Target, the 8-oxoguanine DNA glycosylase/AP lyase of a Candidatus Bathyarchaeota archaeon (possibly one domain of it): MRDGFVRGLVDRRVSEFLSVYGAGDRRWFEELVFCILTANSSAETGIRCVEALKARGLIFDGSVGDVARVLREAGHRFWRVRAGFIVGARRWVPGLRARVLSFGEPVAMRRWLVSRIKGIGWKESSHFLRNVGILDVAIIDRHILRVMREYGLISWSGRTLTESRYLRYERILKGIAEELGIPVGVLDLYLWYIRTGKVLK

Starting binder, a nanobody (VHH): QVQLVESGGGLVRPGGSLRLSCAASGSISSLYSIGWYRQAPGKQRELVARIIVFDLLNYADSVKGRFTISRDNAKNAVYLQMNSLKPEDTAVYYCNARPNLYSSYQYWGQGTQVTVSS

The site is a mostly helical, hydrophobic patch that includes target V147, M148, Y151, L173, I176, L180, L191 and I194, with acidic E179 alongside. The binder covers it with CDR2 residues I52, V53, F54, L56 and N58, while its Y32, R50 and R98 engage E179. Numbering runs sequentially along each chain rather than by an antibody scheme. All structures and binding outcomes here are predicted by computation, and none is measured.

## Candidate 1: positions 54 and 101

F54→V + L101→F is predicted to impair binding severely. Binder F54 rests against target V147, M148, L173 and L191, and L101 in CDR3 touches target G175. The candidate has no reliable placement on the target. Valine probably cannot fill the ring's space, but either substitution could be responsible, and the starting design stays.

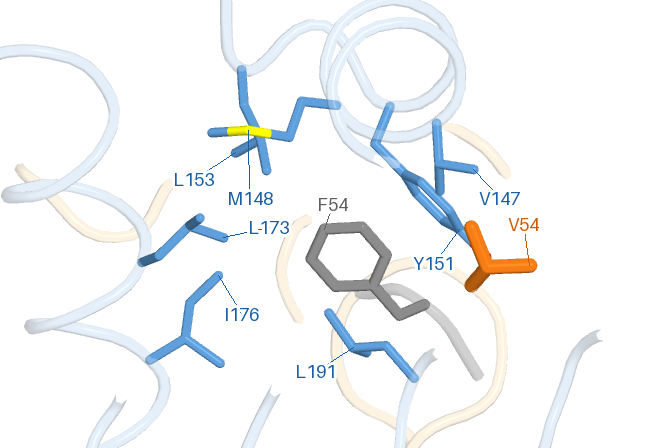
F54→V, laid onto the earlier pose near target V147, M148, L173 and L191, with the old side chain gray, the new one orange and target residues blue. Only one of the repeated predictions is pictured each time, with dashes for its possible hydrogen bonds; a bond that most other predictions lack is treated as absent in the text.

## Candidate 2: positions 32 and 57

Predicted binding falls sharply with Y32→D + L57→F. Binder Y32 in CDR1 lies against target E179 and hydrogen-bonds to it, whereas L57 only grazes target M1. No dependable pose emerges, and the pair is dropped. Aspartate would bring a negative charge near E179, a plausible cause that is not tested alone.

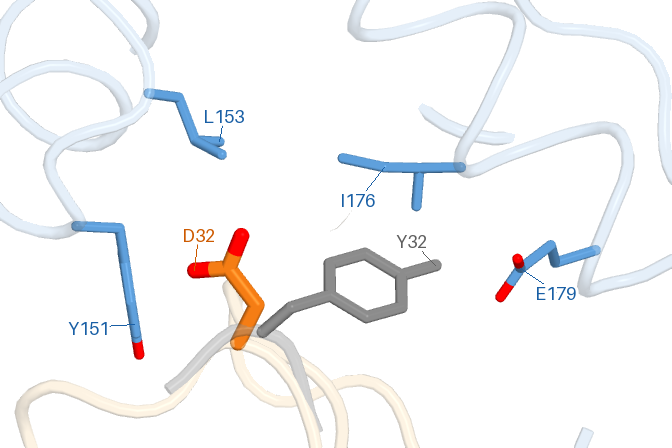
Y32→D, laid onto the earlier pose near target L153, I176 and E179.

## Candidate 3: position 101

L101→Q is predicted to improve binding. The binder's leucine only leans on target G175, but the glutamine hydrogen-bonds to the backbone of target I172. An amide can pair with exposed backbone as a hydrocarbon cannot, which may explain the gain. Binder F54 also picks up target I144, and L56 picks up L187. This becomes the best design so far.

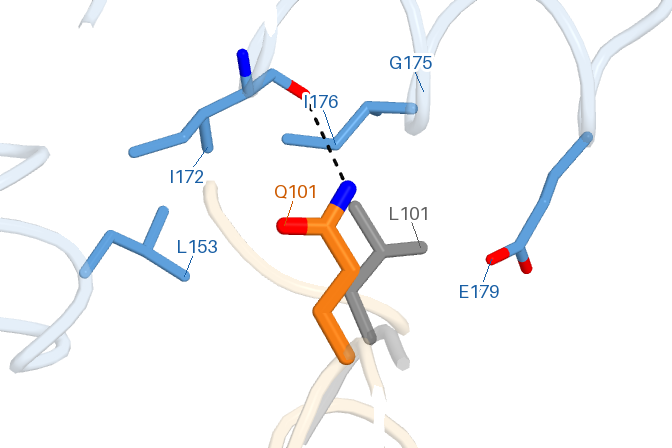
L101→Q beside target I172, G175 and I176.

## Candidate 4: position 53

V53→T is predicted to impair binding greatly. Binder V53 nestles among target Y151, L153 and I176, and with threonine the complex cannot be modelled convincingly. The two side chains are nearly the same shape, so the likely cost is a hydroxyl placed in nonpolar surroundings. Valine stays.

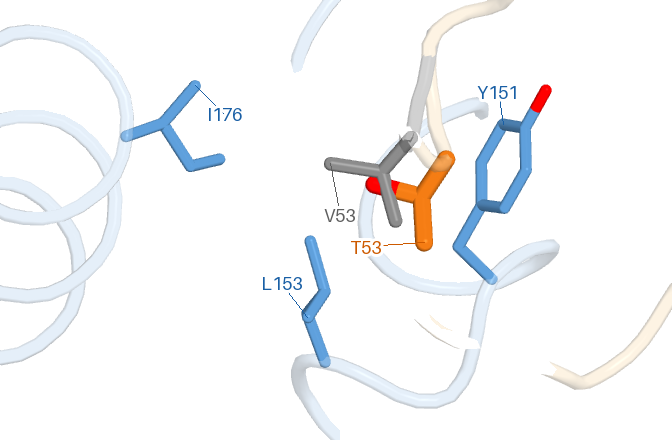
V53→T, laid onto the earlier pose among target Y151, L153 and I176.

## Candidate 5: positions 52 and 53

With I52→L + V53→T, predicted binding is far weaker than for the best design so far. Binder I52 touches target L180 and V53 sits in its hydrophobic niche, but the candidate finds no trustworthy pose and is discarded. Since T53 does this much harm alone, the result says little about leucine at 52.

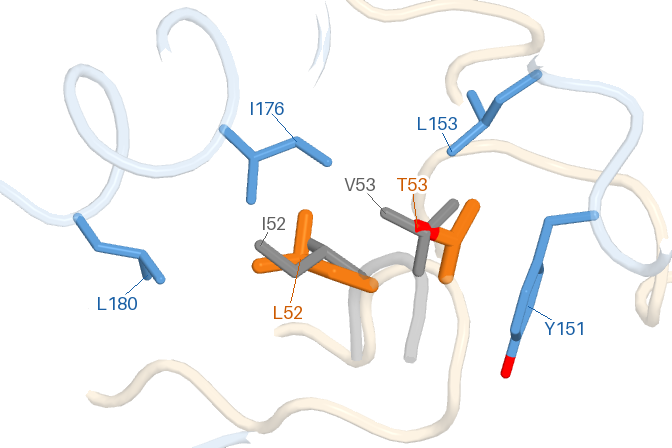
I52→L + V53→T, laid onto the earlier pose near target Y151, L153, I176 and L180.

## Candidate 6: positions 32 and 59

Y32→T + Y59→S is predicted to impair binding heavily. Binder Y32 now lies against target I176 as well as E179 and keeps its hydrogen bond, while Y59 merely brushes target D3. The candidate's placement is uncertain, and it is set aside. Threonine retains a hydroxyl but probably lacks the reach, though losing the ring at 59 may matter too.

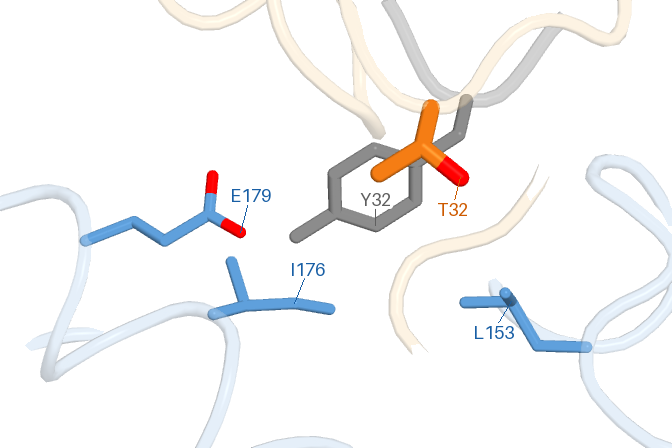
Y32→T near target L153, I176 and E179.

## Candidate 7: positions 53 and 101

A large loss of predicted binding follows V53→T + Q101→L, and neither is kept. The pair makes the binder's contact with target Y151, L153 and I176 more polar and removes the amide that bonds to target I172. No credible pose results. The starting design holds a pose with L101, so threonine is the likelier main cause.

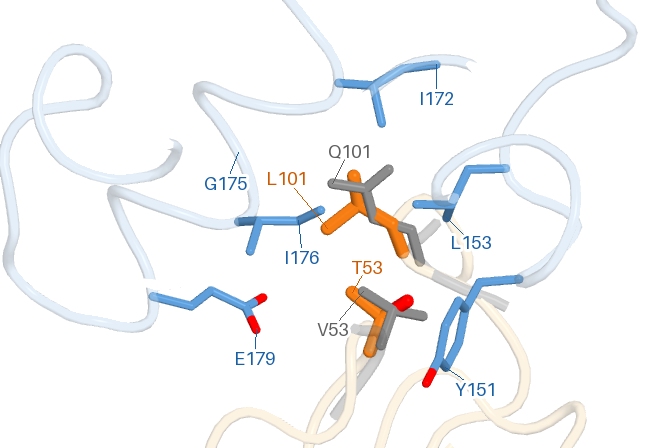
V53→T + Q101→L with target Y151, L153, I172, G175 and I176.

## Candidate 8: position 56

L56→V is predicted to impair binding markedly. Binder L56 reaches target L187, L191 and I194, but valine gives these up and meets L180 instead. Nearby, binder F54 trades target I144 for Y151. Hydrophobicity alone seems insufficient here, as the shorter side chain appears unable to reach across the patch. Leucine stays.

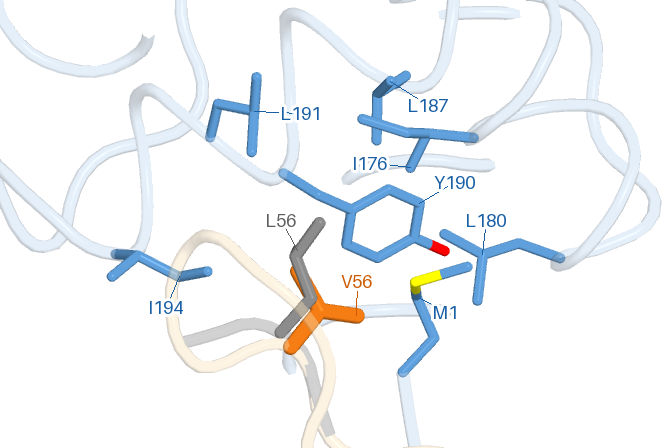
L56→V near target L180, L187, L191 and I194.

## Candidate 9: positions 50 and 54

For R50→K + F54→V, the prediction is much poorer binding. Binder R50 forms a salt bridge with target E179, and F54 is surrounded by target I144, V147, M148, L173, I176 and L191. The candidate cannot be placed with confidence and is dropped. Lysine keeps the charge, so the lost ring is the stronger suspect, although arginine's reach and hydrogen-bonding geometry could also count.

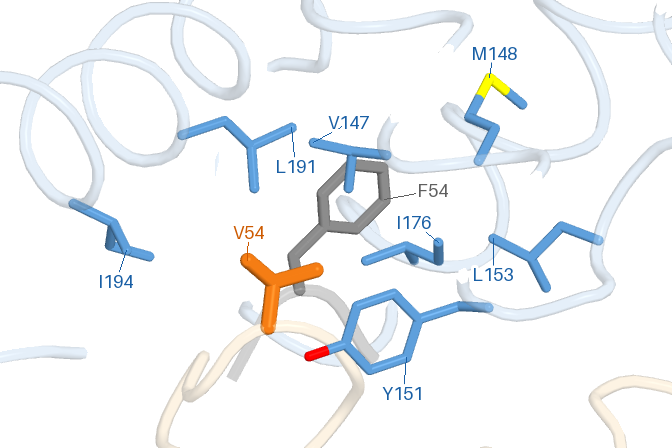
F54→V among target V147, M148, Y151, I176 and L191.

## Candidate 10: positions 52 and 55

I52→L + D55→G is predicted to improve binding. Both substitutions leave their own contacts much as they were: binder 52 stays against target L180, and 55 only skims Y151 and I194. The changes appear next door, where binder R50 adds a hydrogen bond to the backbone of target E179, and F54 gains Y151 and L153 while losing I144. Different branching at 52 or a flexible glycine may let CDR2 settle better. Both enter the best design so far.

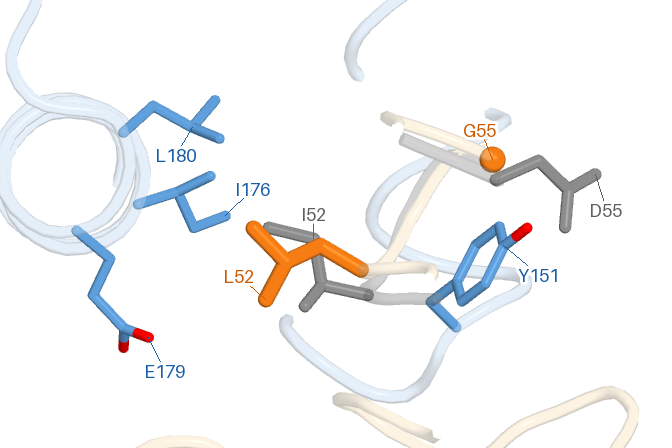
I52→L + D55→G near target Y151, I176, E179 and L180.

## Candidate 11: positions 102 and 103

Predicted binding improves with Y102→N + S103→D. In the binder's CDR3, Y102 makes only a glancing contact with target R171, and S103, N102 and D103 have no lasting partner on the target. The contacts do not explain the gain, and neither substitution can be credited alone. Both are carried forward.

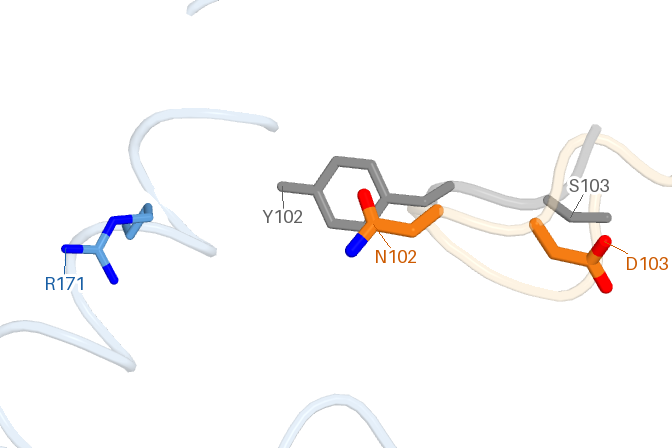
Y102→N + S103→D with target R171.

## Candidate 12: positions 54 and 59

F54→W + Y59→F is predicted to impair binding drastically. Binder F54 is enclosed by target V147, M148, Y151, L153, L173, I176 and L191, with a backbone hydrogen bond to Y151, while Y59 makes no regular contact. The candidate yields no reliable pose and is rejected. Tryptophan may be too bulky for the pocket, though the pairing leaves this unproven.

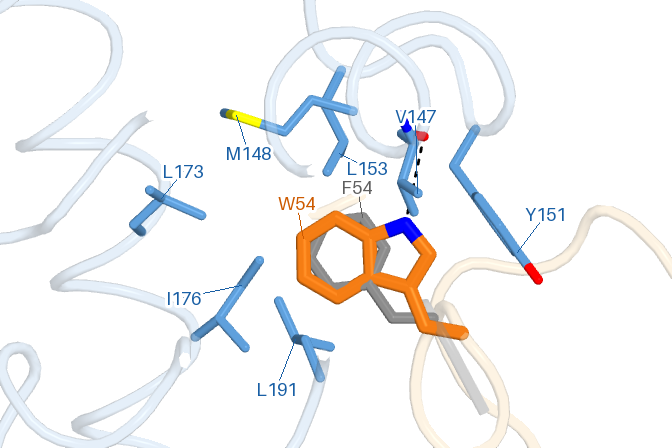
F54→W among target V147, M148, Y151, L153, L173, I176 and L191.

## Candidate 13: position 52

Reverting with L52→I is predicted to impair binding. Either binder side chain touches target L180, but in this candidate binder D103 comes close to the like-charged target E179. That repulsion may reflect a small shift in fit. Leucine stays, and this isolated change suggests that it contributes to the gain in candidate 10.

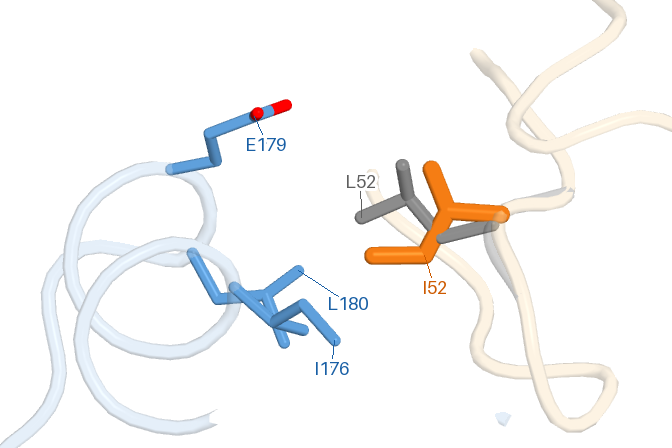
L52→I beside target I176, E179 and L180.

## Candidate 14: positions 32 and 57

Y32→I + L57→P is predicted to impair binding substantially. Binder Y32 spans target L153, I176 and E179, and L57 lightly touches target L180. No convincing pose remains, so neither substitution is kept. Isoleucine cannot supply the hydrogen bond to E179, and proline could distort the backbone next to binder L56, so either may be at fault.

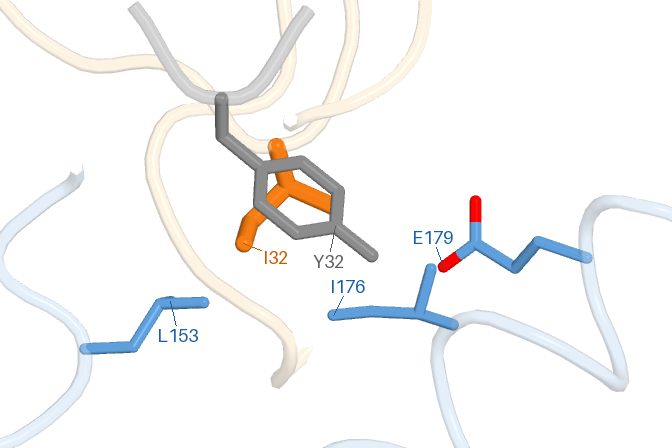
Y32→I near target L153, I176 and E179.

## Candidate 15: positions 30 and 31

S30→N + L31→F leaves predicted binding essentially unchanged. These binder CDR1 positions graze target Y151 before and after, and N30 also brushes E150. They seem too peripheral for the added bulk to matter, and the best design so far stands.

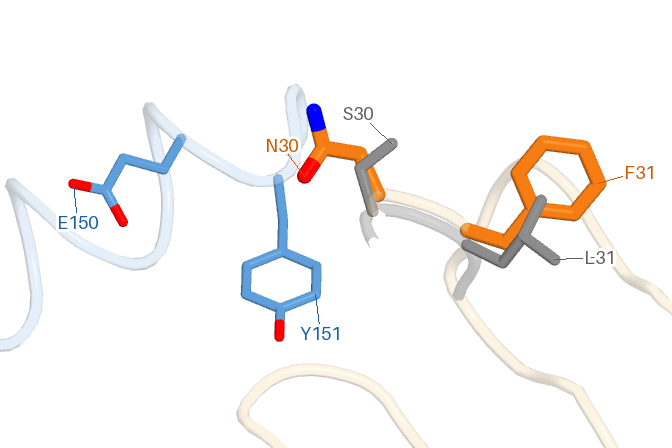
S30→N + L31→F near target E150 and Y151.

## The design and the site

The best design overall is candidate 11, which carries I52→L + D55→G + L101→Q + Y102→N + S103→D: QVQLVESGGGLVRPGGSLRLSCAASGSISSLYSIGWYRQAPGKQRELVARILVFGLLNYADSVKGRFTISRDNAKNAVYLQMNSLKPEDTAVYYCNARPNQNDSYQYWGQGTQVTVSS

Its predicted binding is far better than that of the starting design, with moderate confidence in the modelled interface.

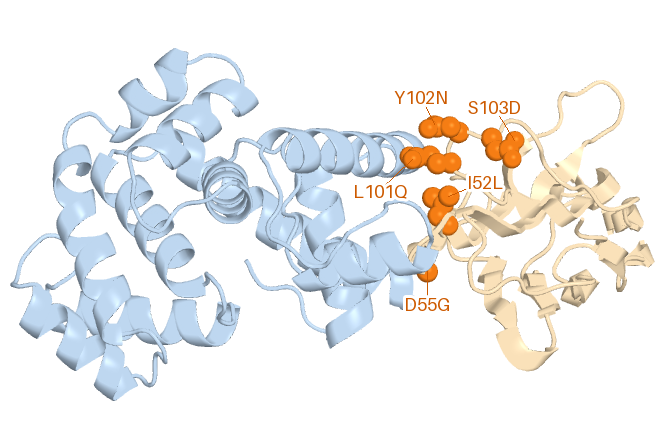
The final complex, with the target pale blue, the binder pale orange and the side chains that differ from the start shown as orange spheres.

The predictions favor a closely fitted hydrophobic CDR2. The binder needs a nonpolar valine at 53 against target Y151 and I176, and a leucine at 56 long enough to reach L187, L191 and I194. At 52, leucine is preferred to isoleucine against L180. Phenylalanine at 54 fills the central pocket, and both smaller and larger replacements fare badly, though only in paired substitutions.

Around this core, the predictions favor polar partners. Binder R50 and R98 form salt bridges with target E179, Y32 offers it a ring and a hydroxyl, and Q101 bonds to the backbone of I172. Only the glutamine is tested alone, but every candidate that replaces Y32 or R50 loses its pose. G55, N102 and D103 arrive in favorable pairs without a clear individual role, and positions 30 and 31 look tolerant.

The predictions argue against a hydroxyl at 53 or a shorter side chain at 56 and, less firmly, against resizing F54, replacing Y32 or bringing negative charge near target E179. Binder K64 remains close to the like-charged target R7, a possible liability that no candidate tests.